# Side-chain replacements in a minibinder against peptide-methionine (R)-S-oxide reductase

Target, peptide-methionine (R)-S-oxide reductase (possibly one domain of it): MPDKANISEDRWREILTPEQFQVLRGKGTERAFSGAYWDEHDEGIYRCAGCSEALFSSESKFESGTGWPSFSEVIEEGRVRTEEDHTLGMRRVEVLCANCEGHLGHVFPDGPALGGARYCINSVALALDSDEVSAEE

Starting minibinder, 84 residues: QNLSLKEVIKILEEYEKEFIEKPDDVDKVYEFLDFMDDLYGQYPEEYKKFGKKVKKIYKKNKKKFSKEVRKLLKIFIKELKKLQ

Predicted starting complex, target first:
């Protein structure tokens, strides 16, 4: 795909499933325990479902028990962007794909790792890349 | 900002009441699960206490819950056990 930042919302609607569009472009949240990855244990790279940018490694995935896939850190600095979110009368920190600005989920300061982050991410916003034969890239 | 402990307890008590009074309301269960995600590390002792209460409610009222509600509560209880 060419530069994801220049894709129109109409084009996103054509590329994405309705569920992906509602989350990535509409800032929706998938239902707890309904997505593909809340109980996923396969190794790999979780990419943005919209633009394929690498976002999280399975190595940082942990069991939160919350009904969404949870990660303790981003795969590389700068791959996500954060914004303050006041939805539902609570202050949350929204997480967006830095490449295509797709809504991914929220980050909380209550994670298990050093630094304390829990990235609580919609499965629909992710695509697990379990490449068995790829060289390191 | 974060809710106070008193506010959290009040909200959890309302969810308990709703589960018993509306055993087929799956949307209320999803709403509860969203709330528990926010609570996760804020009040870990209240998270655990209420999780155990949900387990007791489920066991006592299992036959009254719709199939969909039972499935969700069962998954939540199973995942809570993993957190110990």
């Amino acid at each position: 795909m060419p530069d994801k930042a220049n894709i129109s919302e109409d084009r996103w609607r054509e590329i994405l499933t309705p569920e992906q569009f509602q989350v990535l472009r509409g800032k929706g949240t998938e239902r707890a325990f309904s997505g593909a990855y809340w109980d996923e244990h396969d190794e790999g790279i979780y990419r943005c479902a919209g633009c394929s940018e690498a976002l999280f490694s399975s190595e940082s995935k942990f069991e939160s028990g919350t009904g969404w896939p949870s990660f303790s850190e981003v795969i590389e600095e700068g791959r996500v962007r954060t914004e303050e979110d006041h939805t539902l009368g609570m202050r949350r920190v929204e997480v967006l794909c830095a490449n295509c600005e797709g809504h991914l989920g929220h980050v909380f300061p209550d994670g298990p790792a050093l630094g304390g982050a829990r990235y609580c991410i919609n499965s629909v916003a992710l695509a697990l890349d379990s490449d068995e034969v790829s060289a390191e890239e | 900002q974060n809710l106070s402990l008193k506010e959290v307890i009040k909200i959890l008590e309302e969810y308990e009441k709703e589960f018993i009074e509306k055993p087929d309301d799956v949307d209320k269960v999803y709403e509860f699960l969203d709330f528990m995600d926010d609570l996760y590390g804020q009040y870990p002792e209240e998270y655990k206490k209420f999780g155990k209460k949900v387990k007791k409610i489920y066991k006592k009222n299992k036959k009254k819950f719709s199939k969909e509600v039972r499935k969700l509560l069962k998954i939540f209880i199973k995942e809570l056990k993993k957190l110990q």

The target site combines hydrophobic side chains (F33, W38, W68, M90) with charged ones (R31, R92, D110, R118). Binder helix 2 supplies most of the starting contacts, its D27, D37 and D38 forming salt bridges with target R31, R118 and R92, respectively. Helix 4 lies against target F33, W38 and S64.

All structures and binding outcomes here are computed, not measured. Each variant is built on the best design so far, called the parent, and every replacement is in the binder.

## 1. Y30->V/D38->W/I75->A

The modelled interaction gets much weaker. In the parent, Y30 rests on target R31, D38 pairs with target R92, and I75 meets target F33 and W38. The variant shrinks two side chains and trades an acid for a bulky ring. It cannot be placed reliably, and no single replacement can be blamed.

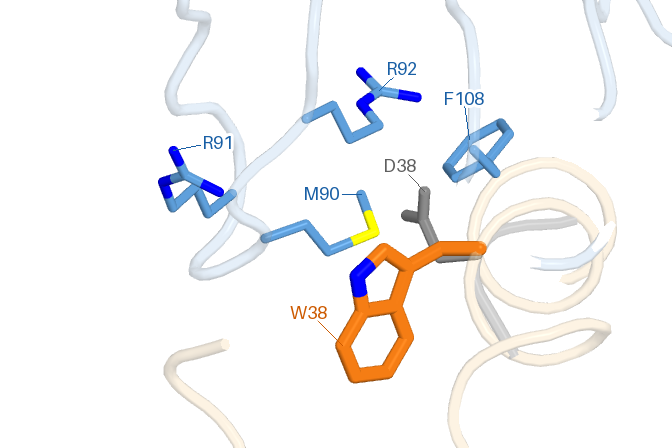
D38->W near target M90, R92 and F108, with the old side chain gray, the new one orange and target residues blue. Throughout, dashed lines are the polar contacts of just the one model drawn; the discussion ignores those that don't recur across predictions.

## 2. Q1->W/I75->F

This variant is predicted to bind much more weakly, and its placement is uncertain. Binder Q1 only grazes target R91, whereas I75 on helix 4 sits against target F33 and W38. A phenyl ring may crowd that patch, though the terminal tryptophan could also contribute.

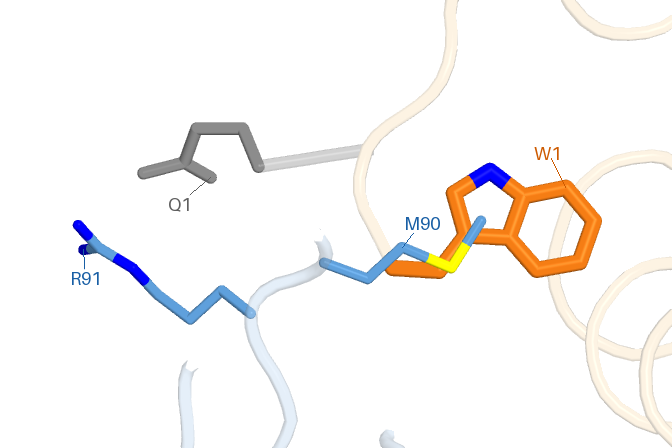
Q1->W overlaid on the parent's pose, beside target M90 and R91.

## 3. F35->P/D38->G/L83->V

Predicted binding weakens. The parent's F35 and D38 both touch target M90, and its L83 touches target S64. The new contacts are unresolved, but proline and glycine probably destabilize helix 2, and glycine cannot keep the salt bridge to target R92.

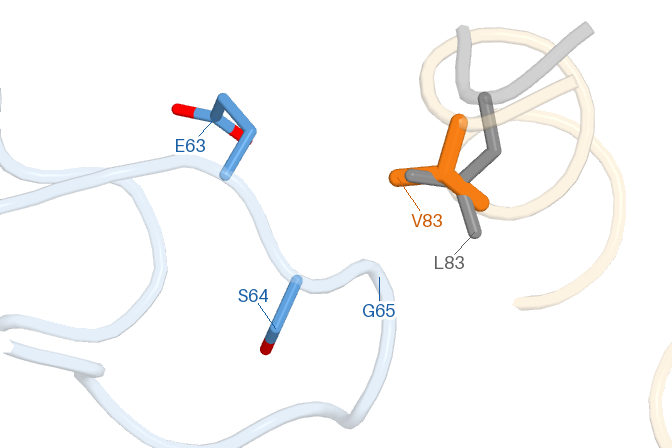
L83->V beside target E63, S64 and G65.

## 4. Y47->F/V54->A

The modelled interaction becomes far weaker, with no dependable pose. Both positions are on binder helix 3, where Y47 brushes target G65 and T66 and V54 has no lasting target contact. Such sparse contacts do not explain the loss.

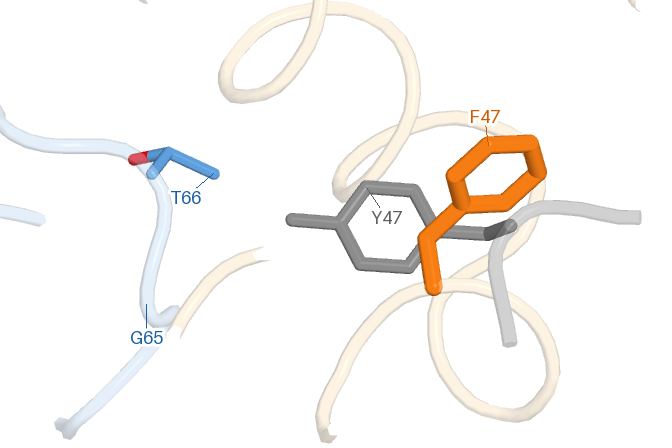
Y47->F superimposed on the parent's pose, with target G65 and T66.

## 5. D34->I/I75->W/L83->Y

Much weaker binding is predicted. In the parent, D34 lies against target W68, while I75 and L83 hold helix 4 to the site. The variant has no trustworthy pose. As in variant 2, an aromatic at binder position 75 may be too large, but it is never tested alone.

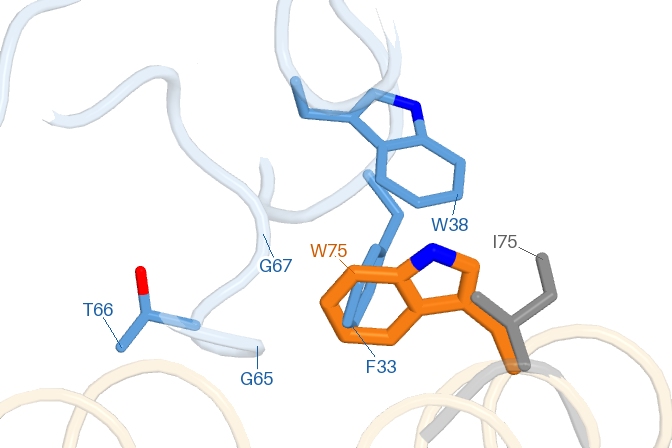
I75->W overlaid on the parent's pose, near target F33, W38 and T66.

## 6. Q1->D/L33->I/E79->Q

The computed interaction weakens sharply. Binder L33 contacts target A32 and F33, and binder E79 lies on target F33 and W38, close to the like-charged target E63. Any benefit from neutralizing E79 appears outweighed, perhaps because β-branched isoleucine suits helix 2 less well. The new contacts are too uncertain to tell.

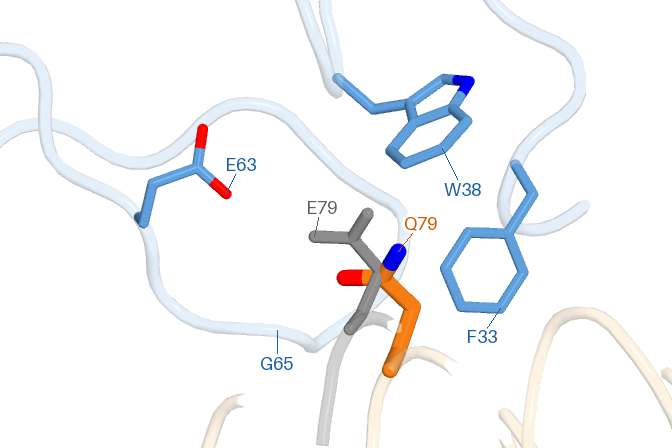
E79->Q among target F33, W38 and E63.

## 7. D38->Y/Y40->R

This variant is predicted to bind more tightly and becomes the parent. On helix 2, Y38 gives up the aspartate's salt bridge but lays its ring against target M90 and R92, whose long side chains offer a good packing surface.

Binder Y40 touches target S64, T66, D110 and R118. Its replacement, R40, forms a salt bridge with target D110 and a hydrogen bond to the target S64 backbone, although it sits near the positive target R118. Binder N2 and L3 also gain hydrogen bonds to the target backbone. This variant alone cannot divide the credit.

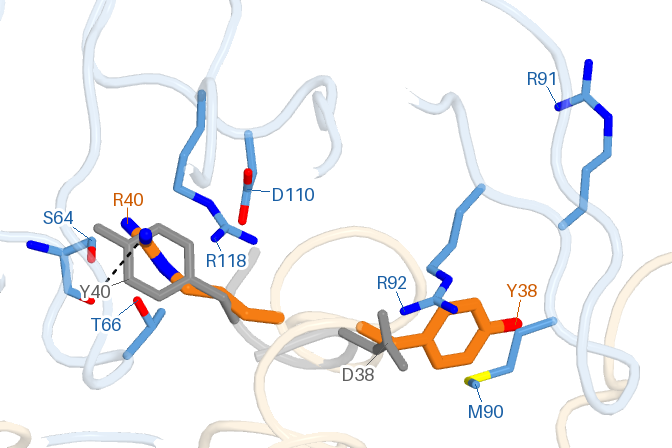
D38->Y/Y40->R with target S64, M90, R92, D110 and R118.

## 8. Y38->S/R70->K

The modelled interaction gets much weaker. Binder S38 hydrogen bonds to target R92 but loses the ring's packing against target M90 and R92, and binder D37 loses touch with target F108. Position 70 on helix 4 has no stable target contact before or after, so the missing ring is the likelier cause.

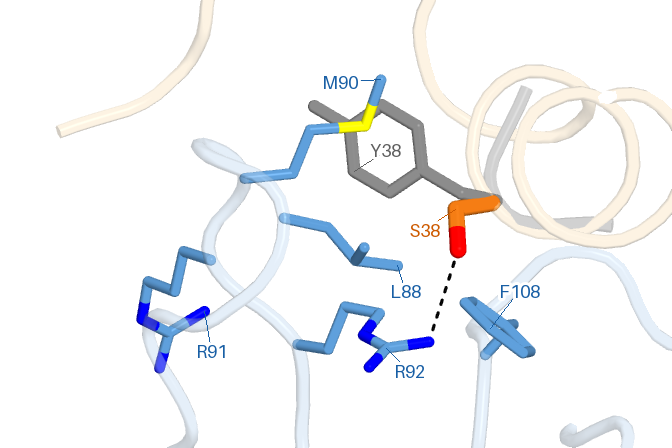
Y38->S beside target M90, R92 and F108.

## 9. R40->Y/E45->K/I77->L

Predicted binding is essentially unchanged, so the parent stays. Binder Y40 exchanges arginine's polar bonds for packing against target S64, T66, D110 and R118. Binder positions 45 and 77 stay off the interface, and binder L3 loses its hold on target G89 and M90. Position 40 seems to accept either residue, which suggests that Y38 supplies much of the gain in variant 7.

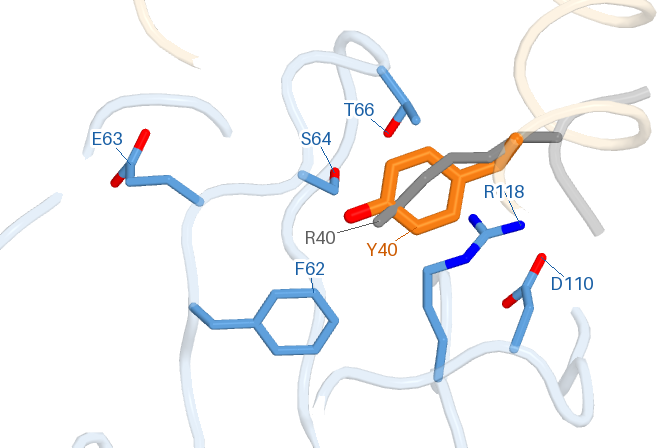
R40->Y among target S64, T66, D110 and R118.

## 10. D37->M/I57->Y

The design is predicted to bind far more weakly and finds no reliable placement. Binder D37 nestles against target T66, W68 and F108, holding target R118 by a salt bridge and a backbone hydrogen bond. Methionine's lack of charge is a plausible cause, although tyrosine at the non-contacting position 57 could also disturb the binder's fold.

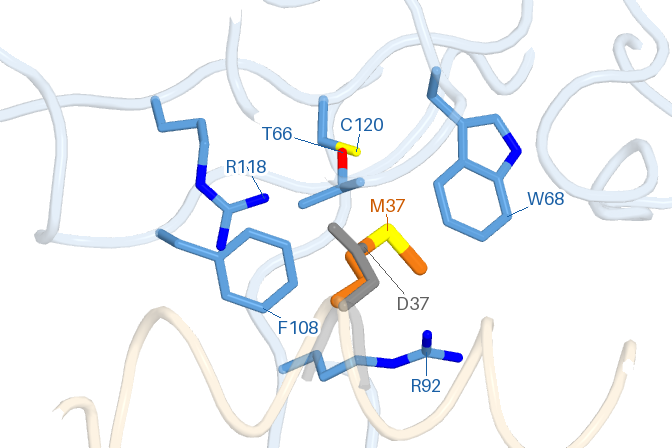
D37->M near target T66, W68, F108 and R118.

## 11. F19->L/V54->A

The modelled interaction gets stronger, and both replacements carry forward. Neither position 19 on helix 1 nor position 54 on helix 3 steadily touches the target, before or after. Elsewhere, binder F76 reaches target F33, and binder R40 gains a hydrogen bond to the target D110 backbone while losing its packing against target S64. The smaller side chains may let the helices settle differently. V54->A also appears in variant 4, so it does not guarantee a gain.

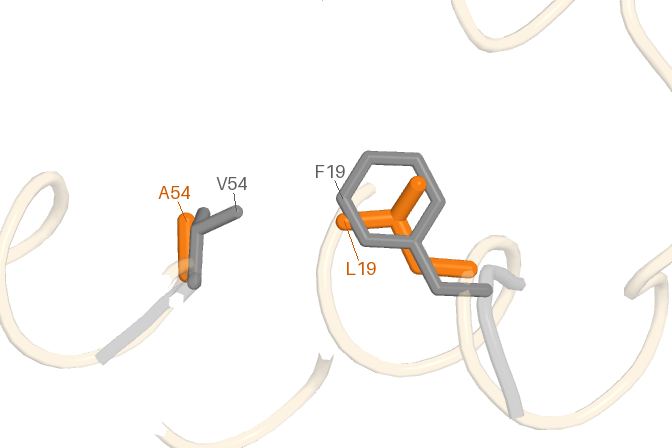
F19->L/V54->A, with no target residue near enough to draw.

## 12. K22->N/I57->T

Predicted binding falls steeply, leaving the pose uncertain. Neither K22, in a binder loop, nor I57, on helix 3, has a persistent target contact, so the interface offers no explanation. Together with variant 10, this hints that I57 supports the fold.

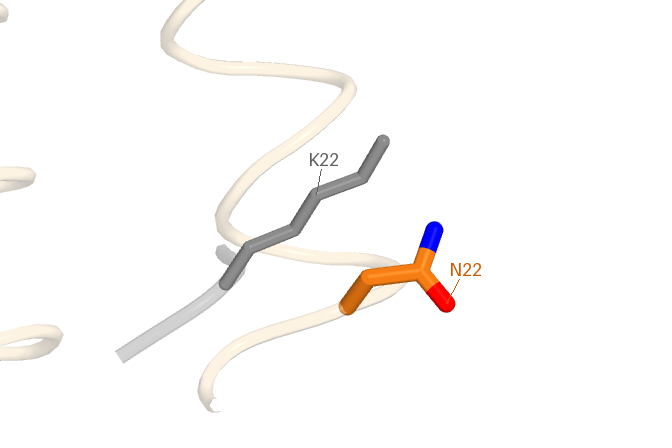
K22->N overlaid on the parent's pose, with no target residue in drawing range.

## 13. D34->E/Y47->F

This variant is predicted to bind more weakly. Binder D34 rests on target W68, whereas the longer E34 touches target T29 and forms a salt bridge with target R92. Binder F47 loses the tyrosine's faint contact with target G65, and binder L3 and R40 lose hydrogen bonds to the target backbone. These losses may outweigh the new salt bridge.

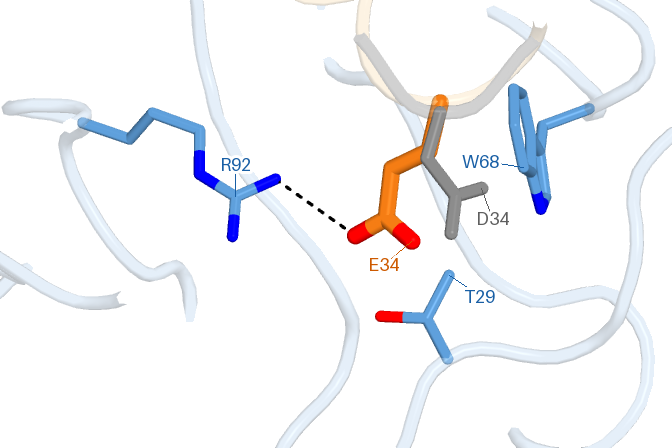
D34->E with target T29, W68 and R92.

## 14. D37->S/R40->Y

The computed interaction gets weaker. Binder S37 keeps the contacts with target T66 and W68 and the backbone hydrogen bond to target R118, but loses the salt bridge. Binder Y40 gives up its predecessor's pairing with target D110 and packs as in variant 9. Since tyrosine is tolerated there, the lost charge at position 37 is the more probable cause.

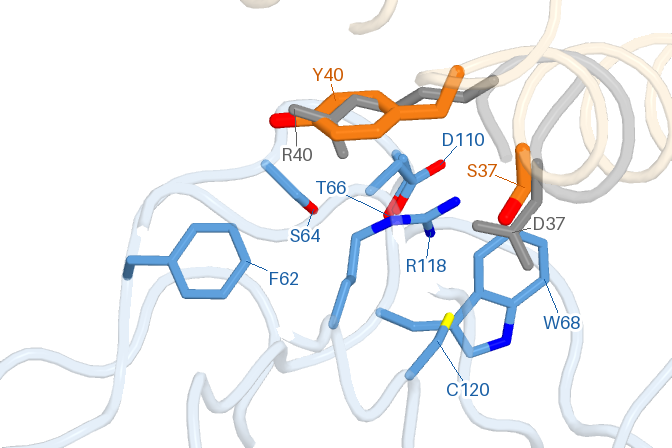
D37->S/R40->Y near target S64, T66, W68, D110 and R118.

## 15. L3->Q/L33->D

Binding is predicted to be much weaker, and no clear pose emerges. In the parent, L3 in the N-terminal loop lies against target G89 and M90, and L33 covers target A32 and F33. Polar side chains probably suit these nonpolar surfaces poorly, especially aspartate, whose charge is costly to bury.

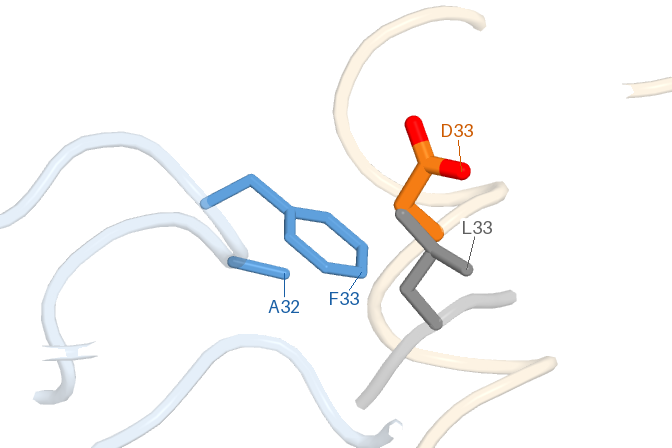
L33->D superimposed on the parent's pose, beside target A32 and F33.

## 16. D34->E/E45->K/Y47->F

The modelled interaction gets much stronger, and all three replacements are kept. The binder shifts on the target. Its E34 trades the aspartate's contact with target W68 for a hydrogen bond to target T29 and a salt bridge with target R92. Where Y47 only skims target G65, F47 sits against target G65 and T66. Binder A54 reaches target F33 and binder Y30 reaches target A32, while binder N2 and L3 lose their hydrogen bonds to the target backbone.

Only E45->K separates this from variant 13, so it makes the difference in this background. Yet K45, on helix 3, has no steady target contact, and variant 9 includes it without a gain. The charge reversal may favor the shifted pose in combination with E34 and F47, but the contacts do not show how.

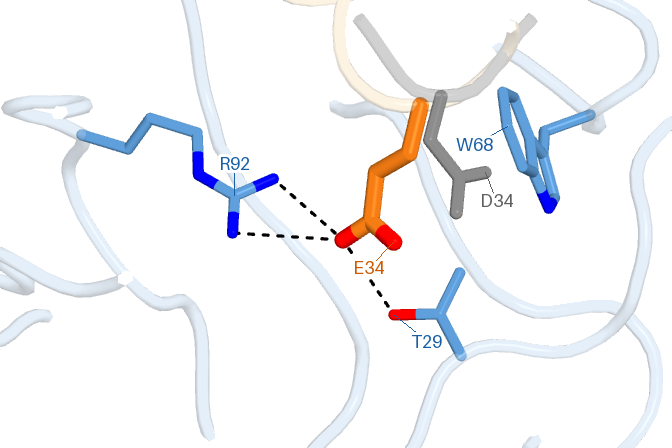
D34->E beside target T29, W68 and R92.

## The resulting design

Variant 16 is the best overall and is predicted to bind far more tightly than the start, with a confidently modelled interface. It carries F19->L/D34->E/D38->Y/Y40->R/E45->K/Y47->F/V54->A.

Final sequence: QNLSLKEVIKILEEYEKELIEKPDDVDKVYEFLEFMDYLRGQYPKEFKKFGKKAKKIYKKNKKKFSKEVRKLLKIFIKELKKLQ

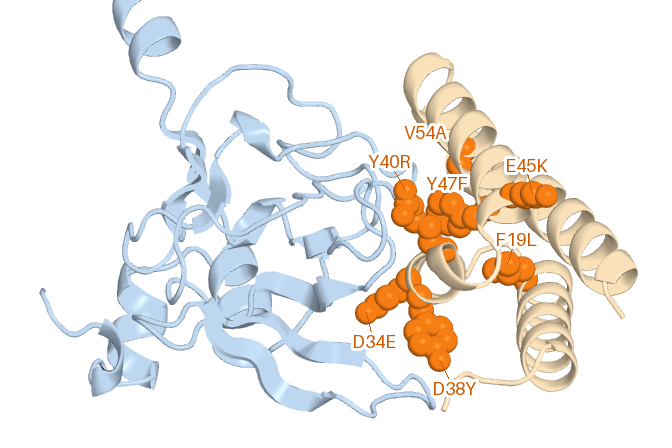
The final complex, with the target pale blue, the binder pale orange and side chains that differ from the start as orange spheres.

## What this target wants from a binder

The predictions favor a helix that presents acids to the target's arginines: binder D27 to R31, E34 to R92 and D37 to R118. Nonpolar surfaces fill the spaces between, with binder Y30 and L33 against target A32, and binder F35 and Y38 against target M90. At binder position 38, tyrosine appears better than a small polar residue. Position 40, facing target D110, seems to accept arginine or tyrosine.

In the final pose, binder helix 3 adds a second surface. Its F47 covers target G65 and T66, and its A54 and Y58, with F65 from helix 4, gather around target F33. Binder K55 and K59 lie on target W38 and pair with target D39, and K55 also pairs with target E63.

The predictions disfavor variants that remove the acid at binder position 37, put proline or glycine at 35 or 38, make L3 and L33 polar, or replace I57 or I75, though each of these changes comes alongside others. Positions without direct contacts also matter, and are best judged in combination: E34 and F47 weaken predicted binding with E45 but greatly strengthen it with K45.